Nanobody variants against a thioredoxin domain-containing protein

The target is a thioredoxin domain-containing protein from Gammaproteobacteria: MLNEYLFMLMLISAWPAPAEVTNHQVISAVTSEQTQPLSQTDAMIRLKLLNDPLSPVVGAEQPELKIVSFVNYDCIHCKRLDTSLERLLKAYPQIAITYKLISWGPEASTAATRRALSVWIEQPEKFHAFHHALMSDSGMDNGLRIYSALHAAGISLSTYPLNTQNIIEVNKELMRRLHFTGTPTTIIGDSVLTGEVTYEVLEEAVNTALAAAKDEKHLAILTK

The starting nanobody, numbered sequentially along its chain, is: QVQLVESGGALVQPGGSLRLSCAASGFTGDVYSMRWYRQAPGKEREWVAGIYLLLNEIPYEDSVEGRFTISRDDARNTVYLQMNSLKPEDTAVYYCAAAIQLGDRPPRTYWGQGTQVTVSS

Backbone model:
Amino acid sequence: MLNEYLFMLMLISAWPAPAEVTNHQVISAVTSEQTQPLSQTDAMIRLKLLNDPLSPVVGAEQPELKIVSFVNYDCIHCKRLDTSLERLLKAYPQIAITYKLISWGPEASTAATRRALSVWIEQPEKFHAFHHALMSDSGMDNGLRIYSALHAAGISLSTYPLNTQNIIEVNKELMRRLHFTGTPTTIIGDSVLTGEVTYEVLEEAVNTALAAAKDEKHLAILTK
Amino acid sequence: QVQLVESGGALVQPGGSLRLSCAASGFTGDVYSMRWYRQAPGKEREWVAGIYLLLNEIPYEDSVEGRFTISRDDARNTVYLQMNSLKPEDTAVYYCAAAIQLGDRPPRTYWGQGTQVTVSS
């Protein structure tokens, strides 16, 4: 009698947390093309991940695959991963990357992120060059670094500090809801890639997601 | 073809007023912002004022706040810059810019060719 209760308690405690299963289901639901409507919550998550006009996008104008990258300009692993993301963009002209820009402070770190968002809002076609300059530079996190990156990208911005903090807060809340604990975090199809991964890992995820996107498109045509 | 056309630049005396306009045409899409910039000879282009629709903000550069007013006619995709109490330091070519998303394509910034404002005795 007592041993049976102890055995059942041990089996219950061995199961993974429900939140991890829920995350994979939500990611799969919001990242794939589907003929069935999403819930209101899932539809909002999809909008904020894939179709947010306040988040910078680089790559194909009409992409076959949208990658989502949560990144921070003061994160060394983000900077190293960015080299592989740039290589992906060159190798796969059919992909686009949406950058969900993050900062947890201090103020110098947040200033770089807010300036990148201002570039997107004012001169969106210049964002990629500015982003690359920030990710490639291991220099000081201050106004000089930001000024140097603006100059390298040929950007003339307003001197007004646009209210971009709300964009950062939305991205941080989105990470919290998805149980992402840090940067970099990369979403490619159904795959969530936590931390710095190799180019080969990124490329495998891209090829898997491109193959899956073709299959979904083919099935959608057949069911019409 | 997206086209931005500025008008209203002229020669005025210090203390005078001008109204610039910028008409955006030749597209079907979403306007994210409409902005004014100016460039004095030998200087970099500088931002003056903007209507930032995605952020719901209408900010001004410090030296023009209280003297300049930006406004928009939504029906005609036209932005105006009312410039009062003009100073010789306001002498520049004034450029209109707009960030526009055409359909599902990434947004781009479009620029007008500029209109000359000269403030001198």

All structures and binding outcomes here are predicted by computer, and none has been measured in a laboratory.

Q: The binder's Thr109, in CDR3, hydrogen-bonds to the backbone of target Glu122 and, through both side chain and backbone, to target Glu125. What does T109H do?

A: The mutant is far less likely to bind, by the model, and the starting design stays. No reliable placement emerges for it. Histidine is probably too large to reproduce the bonds of threonine's hydroxyl.

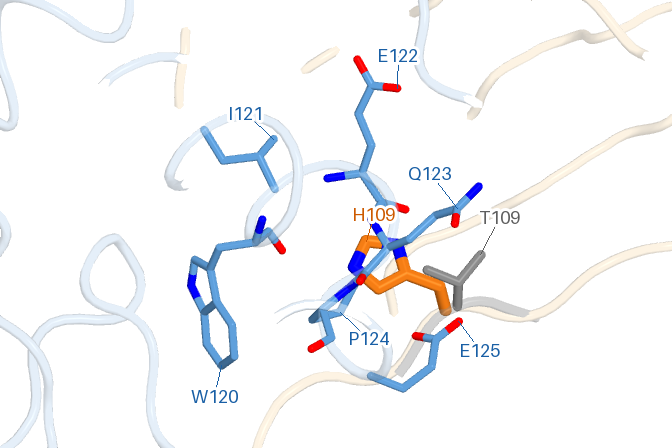
T109H is laid onto the earlier pose, with the old side chain gray, the new one orange, and target residues including Glu122 and Glu125 blue. Throughout, dashed lines are the polar contacts of just the one model drawn; the text counts only contacts that most of the models share.

Q: In CDR2, the binder's Leu55 rests against target Ile121 and Leu162. How does L55G fare?

A: It ranks worse and is dropped. Its position on the target is uncertain, but glycine has no side chain to cover those hydrophobic residues, and it may also loosen the loop.

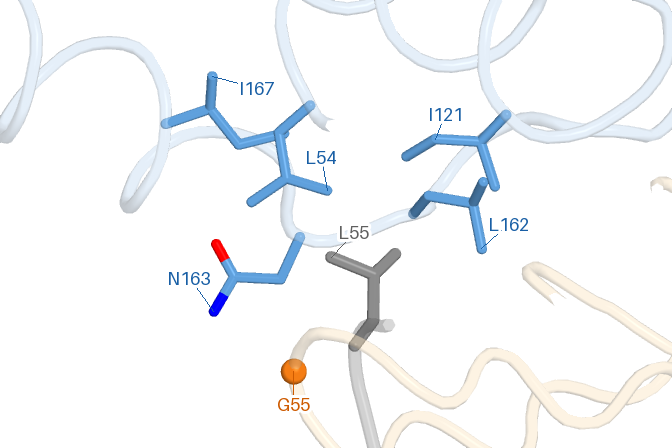
L55G is shown with target Ile121, Leu162 and Asn163.

Q: The binder's Tyr32, in CDR1, lies against target Pro53. What happens when Y32F removes its hydroxyl?

A: This mutant is predicted to bind far better and becomes the best design so far. Phe32 still meets Pro53, and binder Ala99 gains contact with target Pro124. The ring seems to be the useful part, while the hydroxyl may have been costly to bury.

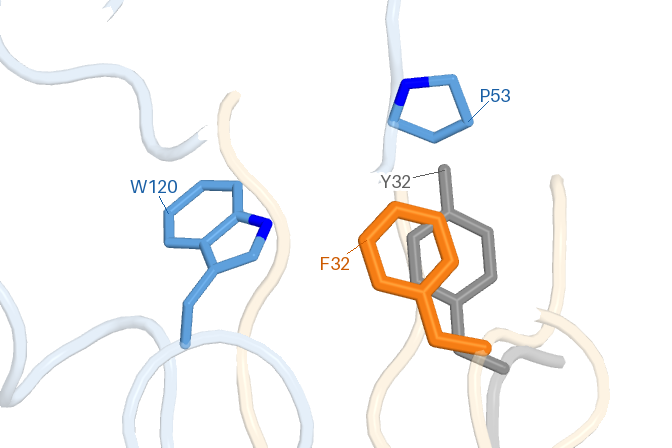
Y32F appears beside target Pro53 and Trp120.

Q: With Phe32 carried forward, T109Y replaces the binder threonine bonded to target Glu122 and Glu125. What comes of a hydroxyl on a ring?

A: The mutant ranks far worse and is set aside, with no trustworthy picture of its complex. Tyrosine holds its hydroxyl much farther from the backbone, presumably too far for the same bonds.

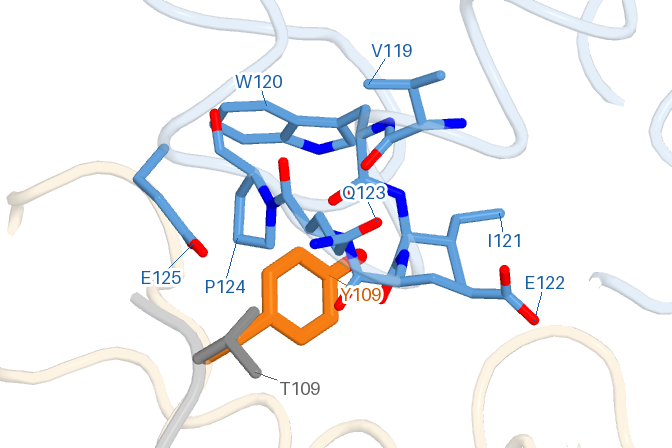
T109Y is overlaid on the earlier pose, along target Val119 to Glu125.

Q: The binder's Asp30, in CDR1, has no consistent contact with the target. What follows from D30L?

A: It is more likely to bind, by the model, so the best design so far now carries Y32F and D30L. Leu30 reaches target Pro53, probably extending the nonpolar cover that Phe32 gives that ring.

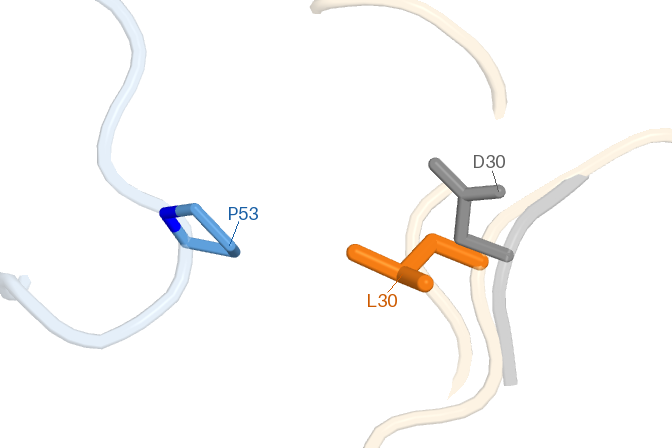
D30L is drawn with target Pro53.

Q: T109L puts a nonpolar side chain where the binder's threonine bonds to target Glu122 and Glu125. Where does it rank?

A: Far worse than the best design so far, which stays. Leu109 keeps only the backbone bond to Glu125. Binder Arg108 gains contact with that glutamate, but the binder's Phe32, Ser33 and Ala99 lose their links to target Trp120, Ile121 and Pro124, respectively. Threonine's bonds may help seat this whole stretch.

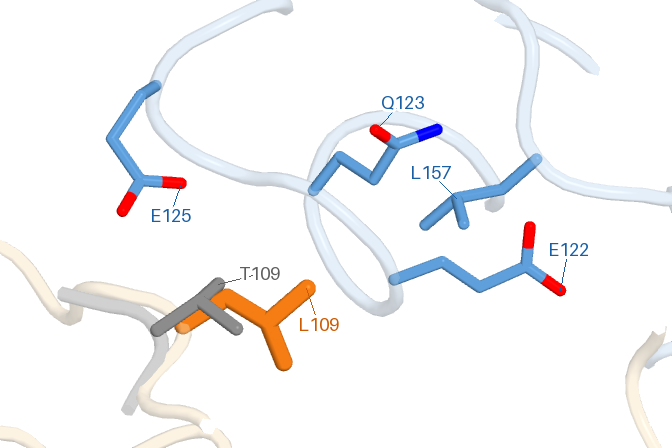
T109L is shown near target Glu122 and Glu125, with the old binder laid onto the new pose.

Q: Now that the binder has Leu30 as well, what does T109Y do in place of the threonine linking target Glu122 and Glu125?

A: It is again predicted to bind far worse and is not kept. The model cannot settle on a placement, and an added contact in CDR1 apparently does not offset the change in CDR3.

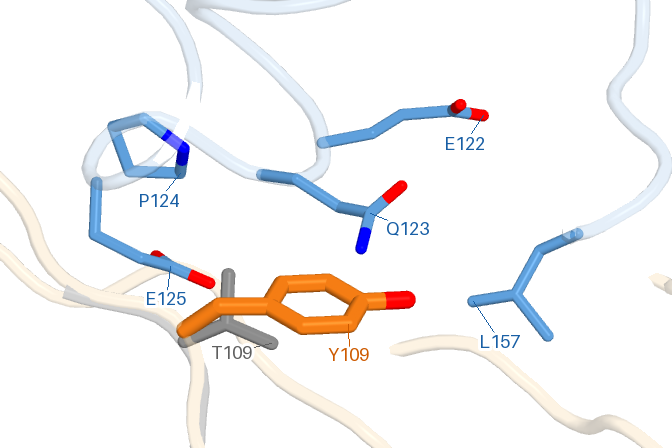
T109Y is superimposed on the earlier pose near target Glu122, Glu125 and Leu157.

Q: The binder's Pro59, in CDR2, sits against target Tyr160. What is the effect of P59S?

A: The mutant is inferior by the score, so proline stays. Ser59 still touches Tyr160, but the backbone of binder Trp47 loses its hydrogen bond to target Ser158. Proline's rigid ring may suit the aromatic surface better and steady its neighbors.

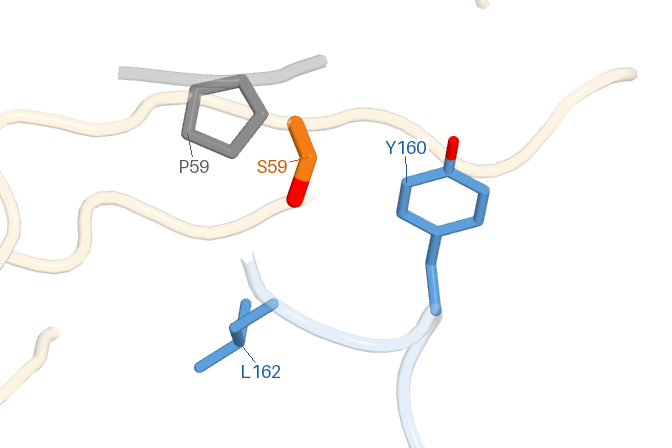
P59S appears with target Tyr160 and Leu162.

Q: The binder's Leu54, in CDR2, contacts Pro53 and Leu54 of the target. How does the aromatic ring of L54F compare?

A: By the model, this mutant is far less likely to bind, and leucine is retained. Phe54 keeps both contacts and adds target Tyr5, which binder Leu53 now touches too. The contacts do not explain the drop, though the larger ring may fit awkwardly.

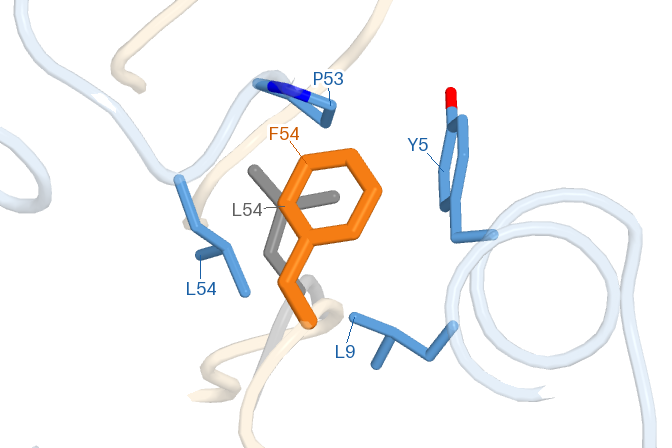
L54F is shown among target Tyr5, Leu9, Pro53 and Leu54.

Q: In CDR3, the binder's Pro107 nestles against target Trp120 and Pro124. What does P107L bring?

A: It ranks far worse and is discarded. There is no dependable structure to read contacts from. Leucine is also nonpolar, so proline's compact shape or its restraint on the loop is probably what matters.

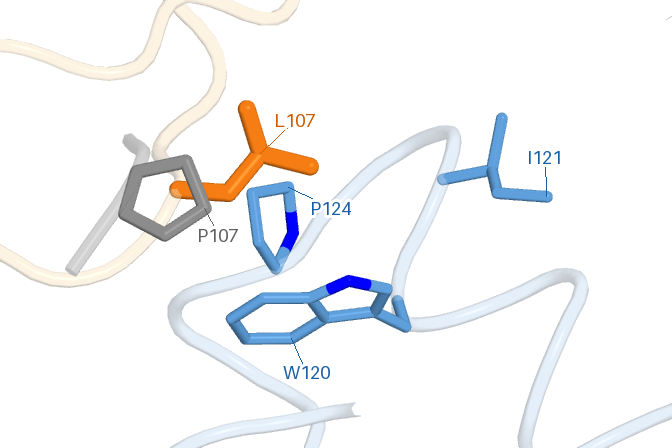
P107L is laid onto the earlier pose beside target Trp120, Ile121 and Pro124.

Q: T109M swaps the binder threonine that bonds to target Glu122 and Glu125 for a flexible, unbranched chain. What is the result?

A: Binding is predicted to be far worse, and Thr109 remains. Met109 touches target Gln123 and keeps the backbone bond to Glu125, which binder Arg108 now contacts. However, threonine's side-chain bonds are gone, as is binder Ser33's bond to the backbone of target Ile121. Like the other replacements, methionine suggests a need for a small side chain with a hydroxyl.

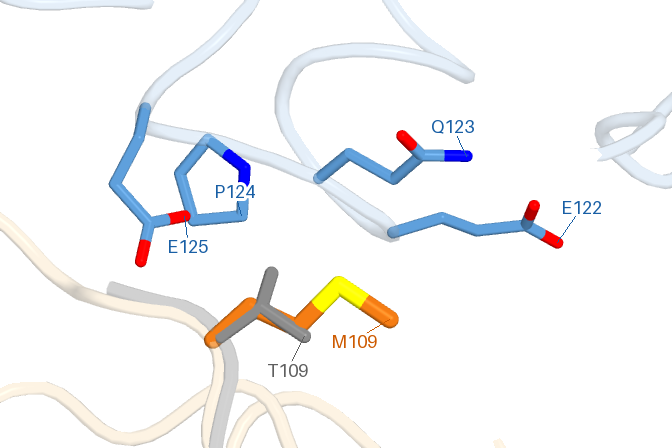
T109M is drawn with target Glu122, Gln123, Pro124 and Glu125.

Q: The binder's Ala99, in CDR3, touches target Pro124. What happens when A99S adds a hydroxyl?

A: The mutant ranks worse, so alanine stays. Ser99 trades the Pro124 contact for hydrogen bonds to the backbone of target Ile121 and Glu122, and binder Arg105 loses its close packing with target Glu61. The new bonds may not repay the cost of taking polar groups out of water.

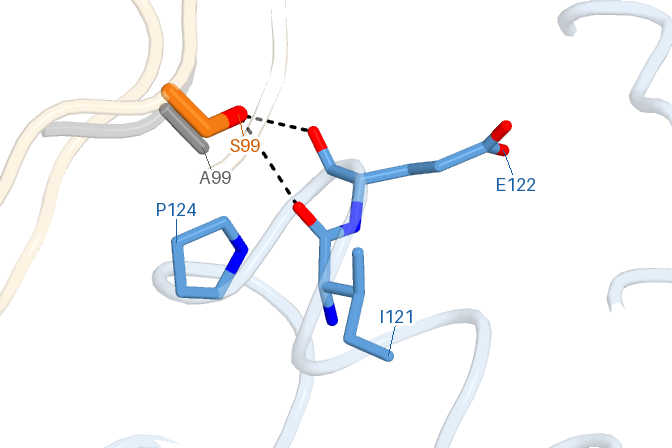
A99S appears next to target Ile121, Glu122 and Pro124.

Q: The binder's Arg108, in CDR3, only grazes target Pro124 and Glu125. How does R108M fare?

A: It is inferior by the score and is left behind. Met108 settles against Glu125, but the binder shifts: its framework residues Tyr37 and Arg45 leave target Leu157, and its Arg105 no longer lies snugly against target Glu61. Arginine's charge may help orient the binder near this acidic surface.

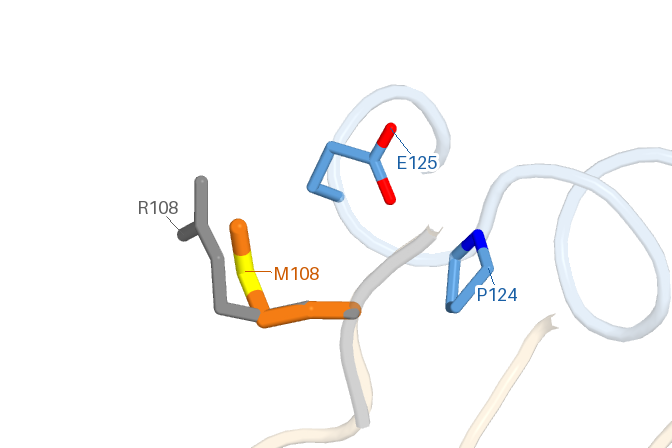
R108M is shown with target Pro124 and Glu125, with the old binder laid onto the new pose.

Q: The binder's Tyr52, in CDR2, hydrogen-bonds to target Glu122 and leans on both it and target Leu162. What does Y52H do?

A: The mutant is predicted to bind far worse and is not carried forward. His52 makes the same kinds of contact with the same partners, so these leave the result unexplained. Perhaps the smaller, more polar ring fills the site less well.

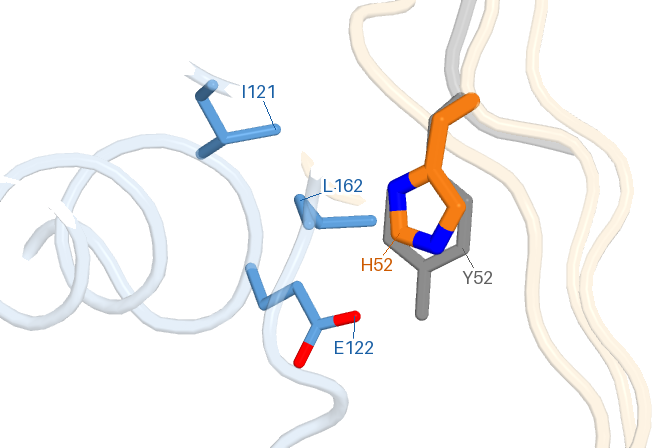
Y52H is drawn beside target Ile121, Glu122 and Leu162.

Q: The binder's Arg105, in CDR3, lies along target Glu61 and forms a salt bridge with it. What happens when R105L removes the charge?

A: It ranks about the same, and the best design so far keeps its arginine. Leu105 still touches Glu61 without the salt bridge, which suggests that the charge pairing adds little here.

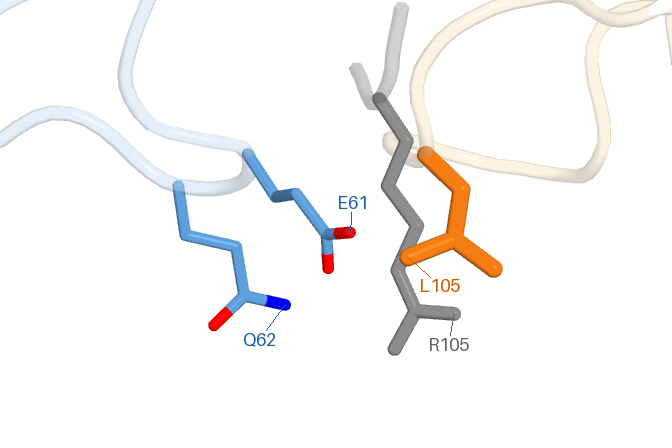
R105L appears with target Glu61 and Gln62.

The best design overall carries D30L and Y32F and is predicted to bind far better than the start: QVQLVESGGALVQPGGSLRLSCAASGFTGLVFSMRWYRQAPGKEREWVAGIYLLLNEIPYEDSVEGRFTISRDDARNTVYLQMNSLKPEDTAVYYCAAAIQLGDRPPRTYWGQGTQVTVSS

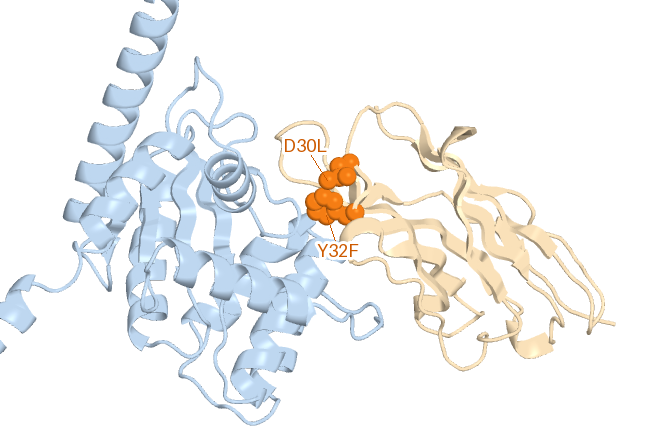
The whole final complex is shown with the target pale blue, the binder pale orange, and the side chains from D30L and Y32F as orange spheres.

The predictions favor nonpolar cover around the target's Pro53, supplied by the binder's Leu30, Phe32 and Leu54. Shape matters too, since phenylalanine is favored over tyrosine at position 32 but falls far behind leucine at 54.

Along the target's Trp120 to Glu125, they favor the binder's Thr109 for its short hydrogen-bonding side chain, with compact Ala99 and Pro107 against target Pro124. The binder's Tyr52 and Leu55 cover target Leu162, and its Pro59 meets target Tyr160. Binder Arg35, Trp47 and Glu57 also make modelled contacts, although no mutant tests them. Arginine is preferred to methionine at binder position 108, while leucine serves about as well as arginine at 105.

By these predictions, a binder should avoid larger side chains at 54, 107 and 109, glycine at 55, histidine at 52, and serine at 59 or 99, even where the edit brings an extra contact or hydrogen bond.